Interviewer: The target is a DUF4279 domain-containing protein from Hymenobacter: MKYYRLYIGYDKPGFETYDAITQLLGVVPEPWEKHWFSSEQPDSWSYLVVSDDEAPYFDFINIFLDLLEPKLDALLQLGVEKECISLSITYLYTHQCALGFDAQEMLRLGRSGVGLSIDCHEEKDKAR

The starting antibody Fv, numbered sequentially along each chain, is: VH: EVTLKESGPALVKPTQTLTLTCTFSGFSLSDENMIAGWIRQPPGKALEWLANIFQYDSEYYNPSLKNRLTISKDTSKNQVVLTMTNMDPVDTATYYCARLVGLNFDVWGQGTMVTVSS VL: DIQMTQSPSSLSASVGDRVTITCLASEDIYDVLAWYQQKPGKAPKLLIYAASNLQSGVPSRFSGSGSGTDYTLTISSLQPEDFATYYCQQNLGLSSTFGGGTKVEIK

The two are predicted to dock like this:
Amino acid sequence: MKYYRLYIGYDKPGFETYDAITQLLGVVPEPWEKHWFSSEQPDSWSYLVVSDDEAPYFDFINIFLDLLEPKLDALLQLGVEKECISLSITYLYTHQCALGFDAQEMLRLGRSGVGLSIDCHEEKDKAR
Amino acid sequence: EVTLKESGPALVKPTQTLTLTCTFSGFSLSDENMIAGWIRQPPGKALEWLANIFQYDSEYYNPSLKNRLTISKDTSKNQVVLTMTNMDPVDTATYYCARLVGLNFDVWGQGTMVTVSS
Amino acid sequence: DIQMTQSPSSLSASVGDRVTITCLASEDIYDVLAWYQQKPGKAPKLLIYAASNLQSGVPSRFSGSGSGTDYTLTISSLQPEDFATYYCQQNLGLSSTFGGGTKVEIK
């Protein structure tokens, strides 16, 4: 299973910023859940795409940057700092974690100033 | 299939408070990222947005009317309620409720006409 | 508050004509704009979202374009069922604004 996220953090917790990001980007974020140690209000916004190992390649770097780049100025006006925006892949692998990124998408990512996070984790026996 | 239905009085006297209820069918208001809103249209005039309520119950109002409007959500009844105080004849309009998914009102009720007169 | 200026307020056209309707926002709305069609006695129907994306079930003769403050709805070949009033709507910043509407009438 692969989990692709566009993550947007912001300093002042609040639903106003959360809802404004949803309106601006026009995609449905993953559910925010209050946790035992977290604020009663969100301080981040996250969009999740999930694919299994049989699904076609999801070009998350380019697709998420297509979404972000035309709206980055508006995000900054909402109080989002560039360094608080990141793209991520979490790869639950069964045999090996093999990921490759071409030079052009890495150059685009570097020019955007948006970070990339990679988490590869061996999938334990799920047949139990 | 999602449907919305507005209910409330057809006639209101000046200074009274209007209460309108929007009942959802085929969709749960406890669903993630559900946003509901109210829009009105005076006869022969443009659409005017009134209020939205988001999944986590944050409320957003038309700034010119915000002191007169209250929007609330009752997930147990699958209803959204609009209250508008101090009604005036200029508030005579068709009132619509609508669901917002992503950026846009994609499902609308058929509307309810509210007349404000002495 | 973001103001939306829609033009023209009305137009007359014949079946088969190309029709364009313009909305001007008072500030950049970053493509957070929708177009609606409304026929007399009916609720509005969503046509275009995010400035240029066609809503499911809407004919391909409808298209949206523009960016920044200037947005356009185009009907490439007007059909008899397209005589209606059209509204733009911005939905940026949690405050929503409709344009004044454009009535498209048969010539």

All structures and outcomes here are computed predictions, not assay measurements.

What does heavy Y56->N/L100->W do?

Designer: Computed binding goes down, so the starting design remains our reference. Heavy Y56, in CDR-H2, lies against target F15, Y18 and W32 and hydrogen-bonds to the W32 backbone. Asparagine keeps only F15 and adds a bond to target D19. Heavy W100 leans on target Q23, while heavy N33 leaves target V28. The lost aromatic packing may outweigh the gains.

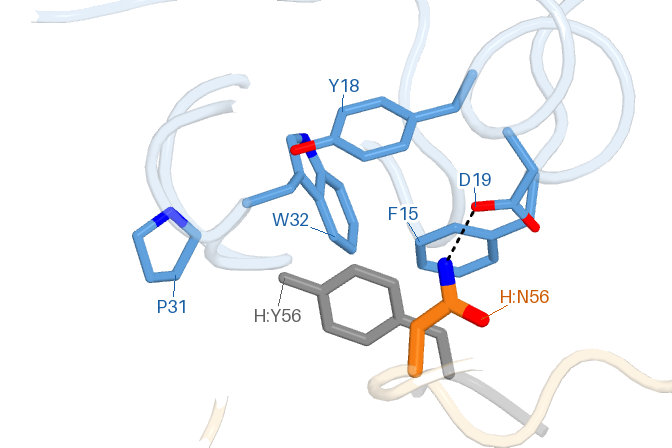
Heavy Y56->N near target F15, Y18, D19 and W32, with the old side chain gray, the new one orange and target residues blue. These views use one predicted model apiece and draw its polar contacts as dashes; the text goes by what most predictions agree on, which may be fewer bonds.

Interviewer: And heavy N33->I/Y56->E?

Designer: It is predicted to bind worse. In CDR-H1, isoleucine keeps target V28 and reaches P31, but its side chain cannot bond to the P29 backbone as asparagine does. Glutamate preserves the backbone bond to target W32 yet loses the packing against Y18 and W32, suggesting that the ring itself matters.

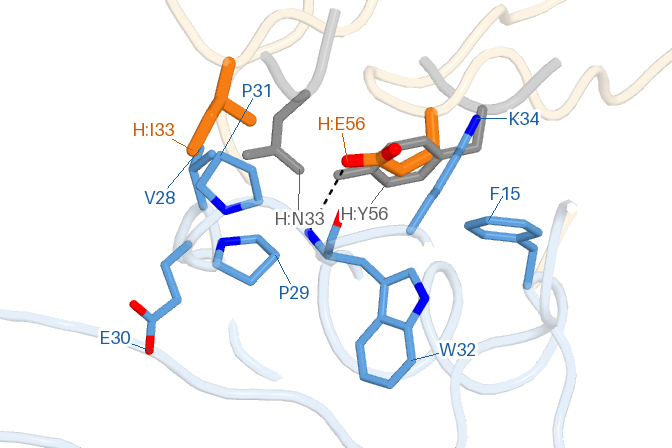
Heavy N33->I/Y56->E with target F15, V28, P29, P31 and W32.

Interviewer: What about heavy Y56->V/light N91->Q?

Designer: Predicted affinity decreases. Of the tyrosine's partners, the short valine retains only target F15. Light position 91, in CDR-L3, just grazes target Q23 either way, making valine the likelier cause.

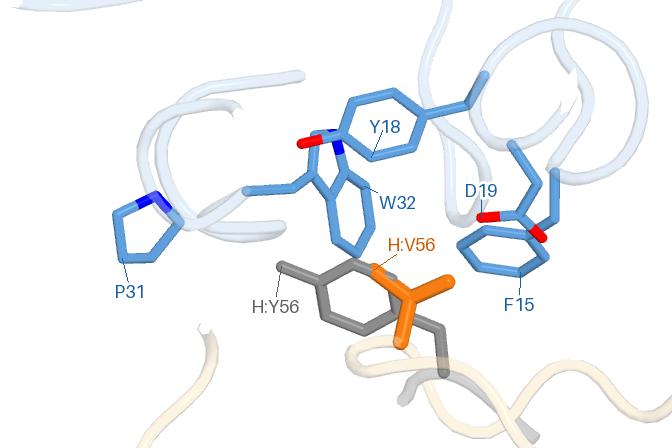
Heavy Y56->V beside target F15, Y18 and W32.

Interviewer: How does heavy E32->A/Y56->N fare?

Designer: Computed binding goes down sharply. The edits remove the glutamate resting on target P31 along with the tyrosine ring. The variant cannot be placed reliably on the target, so its new contacts are unknown.

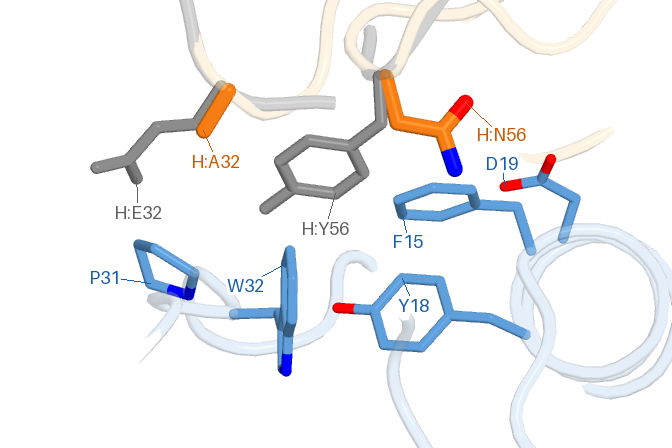
Heavy E32->A/Y56->N laid onto the reference pose, near target F15, Y18, P31 and W32.

Interviewer: And heavy A36->V/light N91->Q?

Designer: Predicted affinity is essentially unchanged, and the reference stays. Neither residue at heavy 36 makes lasting contact with the target, and light Q91 only brushes target Q23. This supports blaming heavy Y56->V for the earlier loss.

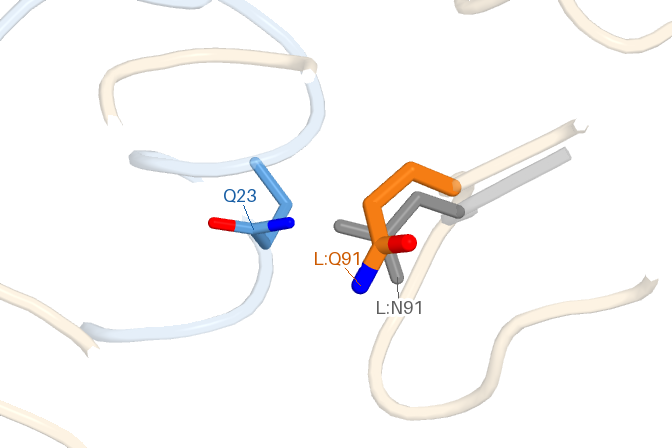
Light N91->Q beside target Q23.

Interviewer: What happens with heavy F54->W/light N91->S?

Designer: Computed binding goes up, and this becomes the reference. The larger CDR-H2 ring keeps target D19 and Q23 and extends to T22 on the same helix. Light S91 hydrogen-bonds to target Q23, including through a backbone contact. Meanwhile heavy L103 shifts from target Q23 to T22, and heavy Y56 loses target Y18. Either the broader ring or the new bonds could explain the gain.

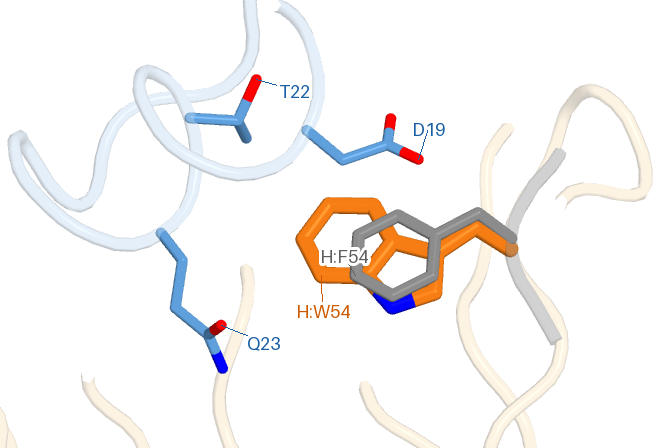
Heavy F54->W with target D19, T22 and Q23.

Interviewer: What about heavy E59->K/G102->P?

Designer: It is predicted to bind better, so both edits join the reference. In CDR-H3, glycine hardly reaches target V28, whereas proline nestles against T22 and the loop residues G26 and V28. Heavy L103 gives up target T22. Proline plausibly fills space and stiffens its own loop. Heavy 59 has no stable contact before or after, though its charge reversal could contribute.

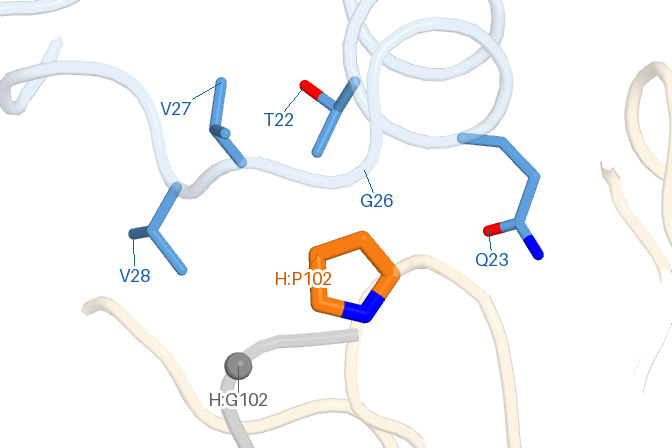
Heavy G102->P near target T22, G26 and V28, with the old binder laid onto the new pose.

Interviewer: And heavy Y56->H/S58->K?

Designer: Predicted affinity decreases greatly. Histidine keeps target F15 and bonds to D19, but loses W32 entirely. Lysine trades the serine's hydrogen bond to target D19 for a salt bridge with E16, and light S91 loses a bond to target Q23. The new charge pair apparently cannot cover these losses.

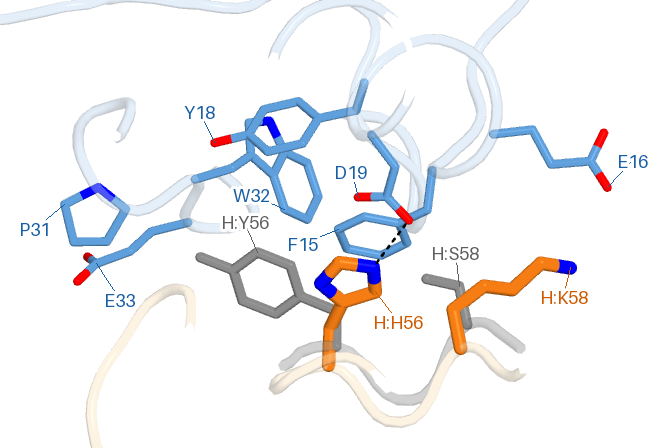
Heavy Y56->H/S58->K with target F15, E16, D19 and W32.

Interviewer: How about heavy E32->L/S58->K?

Designer: This variant is predicted to bind far worse. In the reference, heavy E32 touches target P31 and heavy S58 bonds to target D19. A long lysine may suit the serine's site poorly, but without a trustworthy pose, contacts cannot explain the drop.

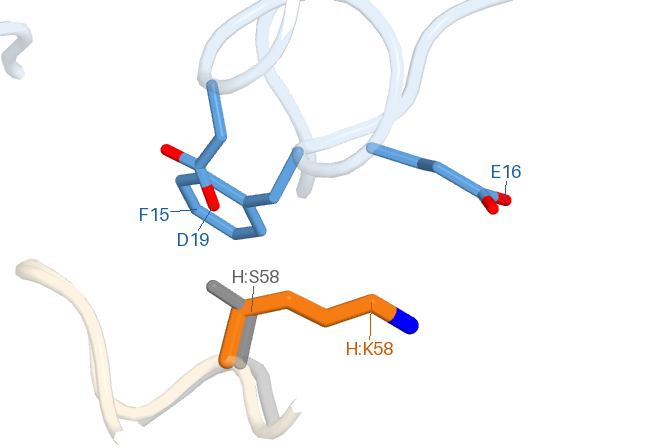
Heavy S58->K near target F15, E16 and D19.

Interviewer: What does heavy E32->L/W54->K do?

Designer: Computed binding goes down steeply. Leucine lets go of target P31, and lysine keeps D19 but loses T22 and Q23. Heavy Y56 regains target Y18, while light S91 loses a bond to target Q23. A thin, flexible chain probably covers this helix less well than a ring.

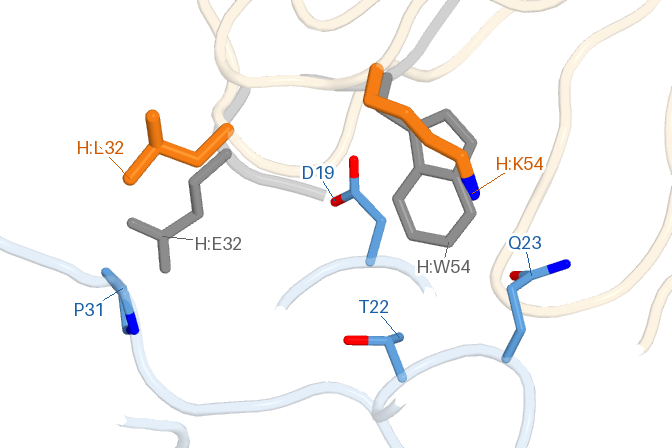
Heavy E32->L/W54->K with target D19, T22, Q23 and P31.

Interviewer: And light Y30->K/S91->R?

Designer: There is a large decrease in predicted affinity. Light Y30, in CDR-L1, rests on target K71, D73 and A74. Lysine exchanges D73 for target L24 and brings a positive charge near K71, which may be unfavorable. Arginine lies against target Q23 without the serine's hydrogen bond.

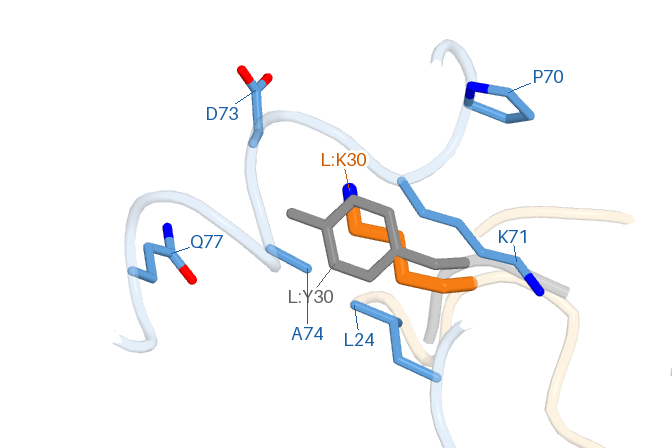
Light Y30->K among target L24, K71, D73 and A74.

Interviewer: What about heavy W54->F/L103->A?

Designer: Predicted affinity increases, giving a new reference. The restored phenylalanine keeps target D19 and Q23 but drops T22. Alanine replaces the leucine's contact on target G26 with a backbone hydrogen bond to Q23. Heavy P102 gains target V27 and heavy Y56 recovers target Y18, although light S91 loses its bond to Q23. Less bulk may let the loops settle closer, but neither edit can take sole credit.

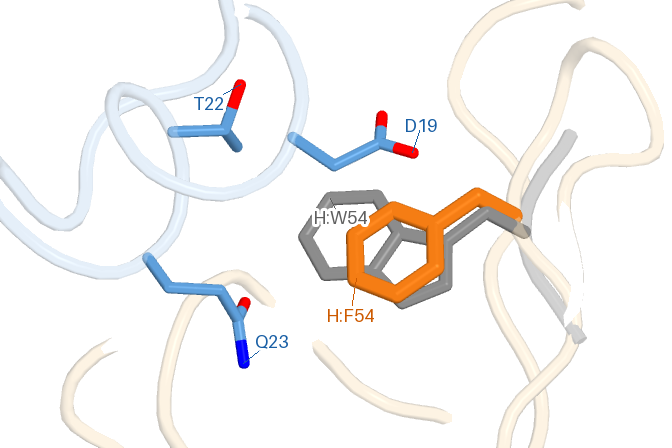
Heavy W54->F beside target D19, T22 and Q23.

Interviewer: How does heavy F54->Q/light Y30->M fare?

Designer: It is predicted to bind much worse. Glutamine holds target D19 but loses Q23. Methionine keeps the tyrosine's backbone bond to target K71 and touches L24, K71 and A74, but leaves D73. Both sites lose a flat ring, and either loss could be responsible.

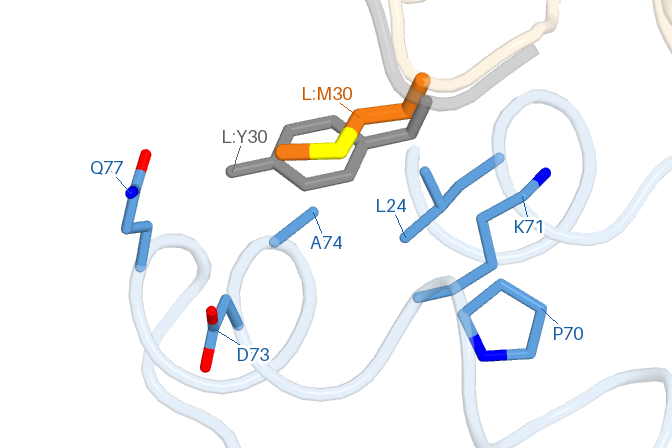
Light Y30->M with target L24, K71, D73 and A74.

Interviewer: And light Y30->W/L94->Y?

Designer: Computed binding goes down. Tryptophan preserves the contacts of light Y30 and adds target L24. In CDR-L3, leucine sits against target E16, D19 and A20, whereas tyrosine misses D19. That may be the cost, though tryptophan could also fit less well than its contacts suggest.

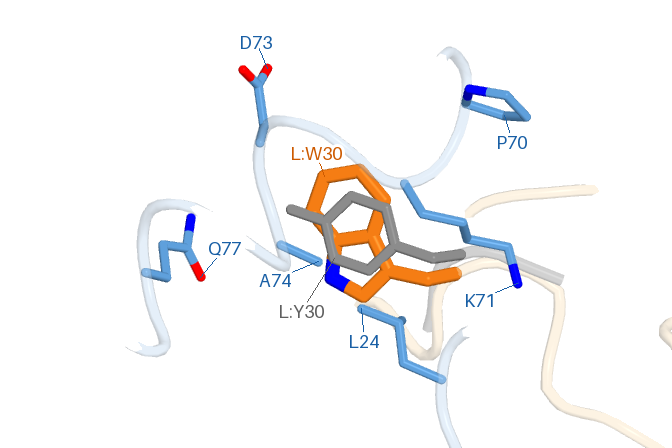
Light Y30->W near target L24, K71, D73 and A74.

Interviewer: What happens with heavy F54->L/light Y30->L?

Designer: Predicted affinity decreases sharply. The rings facing target D19 and Q23 at one site and D73 and A74 at the other are gone, and no dependable pose shows what the leucines do. Hydrophobicity alone seems insufficient in at least one place.

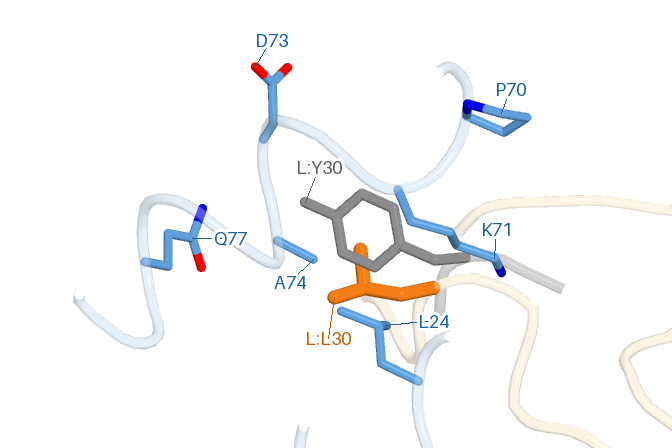
Light Y30->L beside target K71, D73 and A74.

Interviewer: And heavy F54->R/A103->L?

Designer: The variant is predicted to bind worse. Arginine keeps the packing on target D19 and Q23, adding a salt bridge to the former and a hydrogen bond to the latter. Leucine touches target Q23 and G26 but forfeits the alanine's backbone bond. Heavy S58 gains target F15, and light Y30 gains target L24 and K71. The contacts do not readily explain the decline, though the lost bond or the cost of burying a charge might.

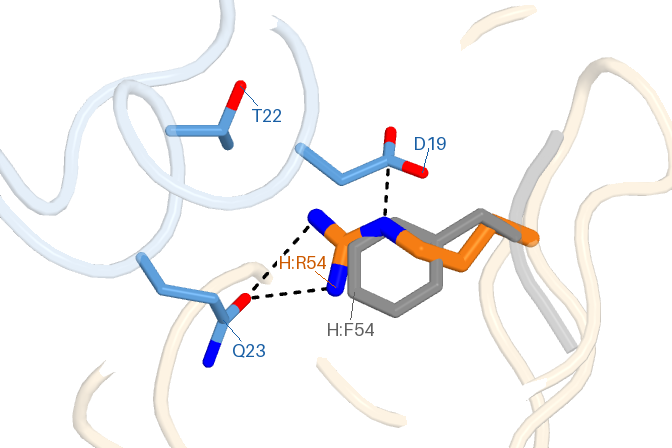
Heavy F54->R with target D19, T22 and Q23.

Interviewer: Which design comes out best overall?

Designer: The one carrying heavy E59->K/G102->P/L103->A and light N91->S. Its interface is modelled with confidence, and it is predicted to bind far better than the start: VH: EVTLKESGPALVKPTQTLTLTCTFSGFSLSDENMIAGWIRQPPGKALEWLANIFQYDSKYYNPSLKNRLTISKDTSKNQVVLTMTNMDPVDTATYYCARLVPANFDVWGQGTMVTVSS VL: DIQMTQSPSSLSASVGDRVTITCLASEDIYDVLAWYQQKPGKAPKLLIYAASNLQSGVPSRFSGSGSGTDYTLTISSLQPEDFATYYCQQSLGLSSTFGGGTKVEIK

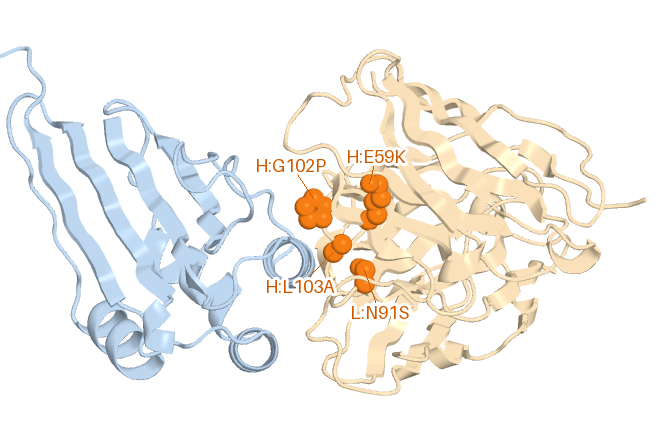
The final complex, with the target pale blue, the binder pale orange and side chains that differ from the start as orange spheres.

Interviewer: So what does this target want from a binder?

Designer: The predictions favor aromatic packing from CDR-H2: tyrosine at heavy 56 against target F15, Y18 and W32, and phenylalanine or tryptophan at heavy 54 across target D19 and Q23. Heavy S58 and Y60 supply hydroxyls for target D19.

In CDR-H3, they favor compact residues, with heavy P102 against target T22 and the G26 to V28 loop, and heavy A103 making a backbone bond to target Q23. On the light chain, they favor Y30 by target K71, D73 and A74, with aliphatic V32 and L94 against the helix running through target A20 and L24.

They argue against replacing heavy Y56, removing the rings at heavy 54 or light 30, and putting long, positive side chains at heavy 58 or light 91, even where a salt bridge results. Because the edits come in pairs, each single-position preference remains an inference.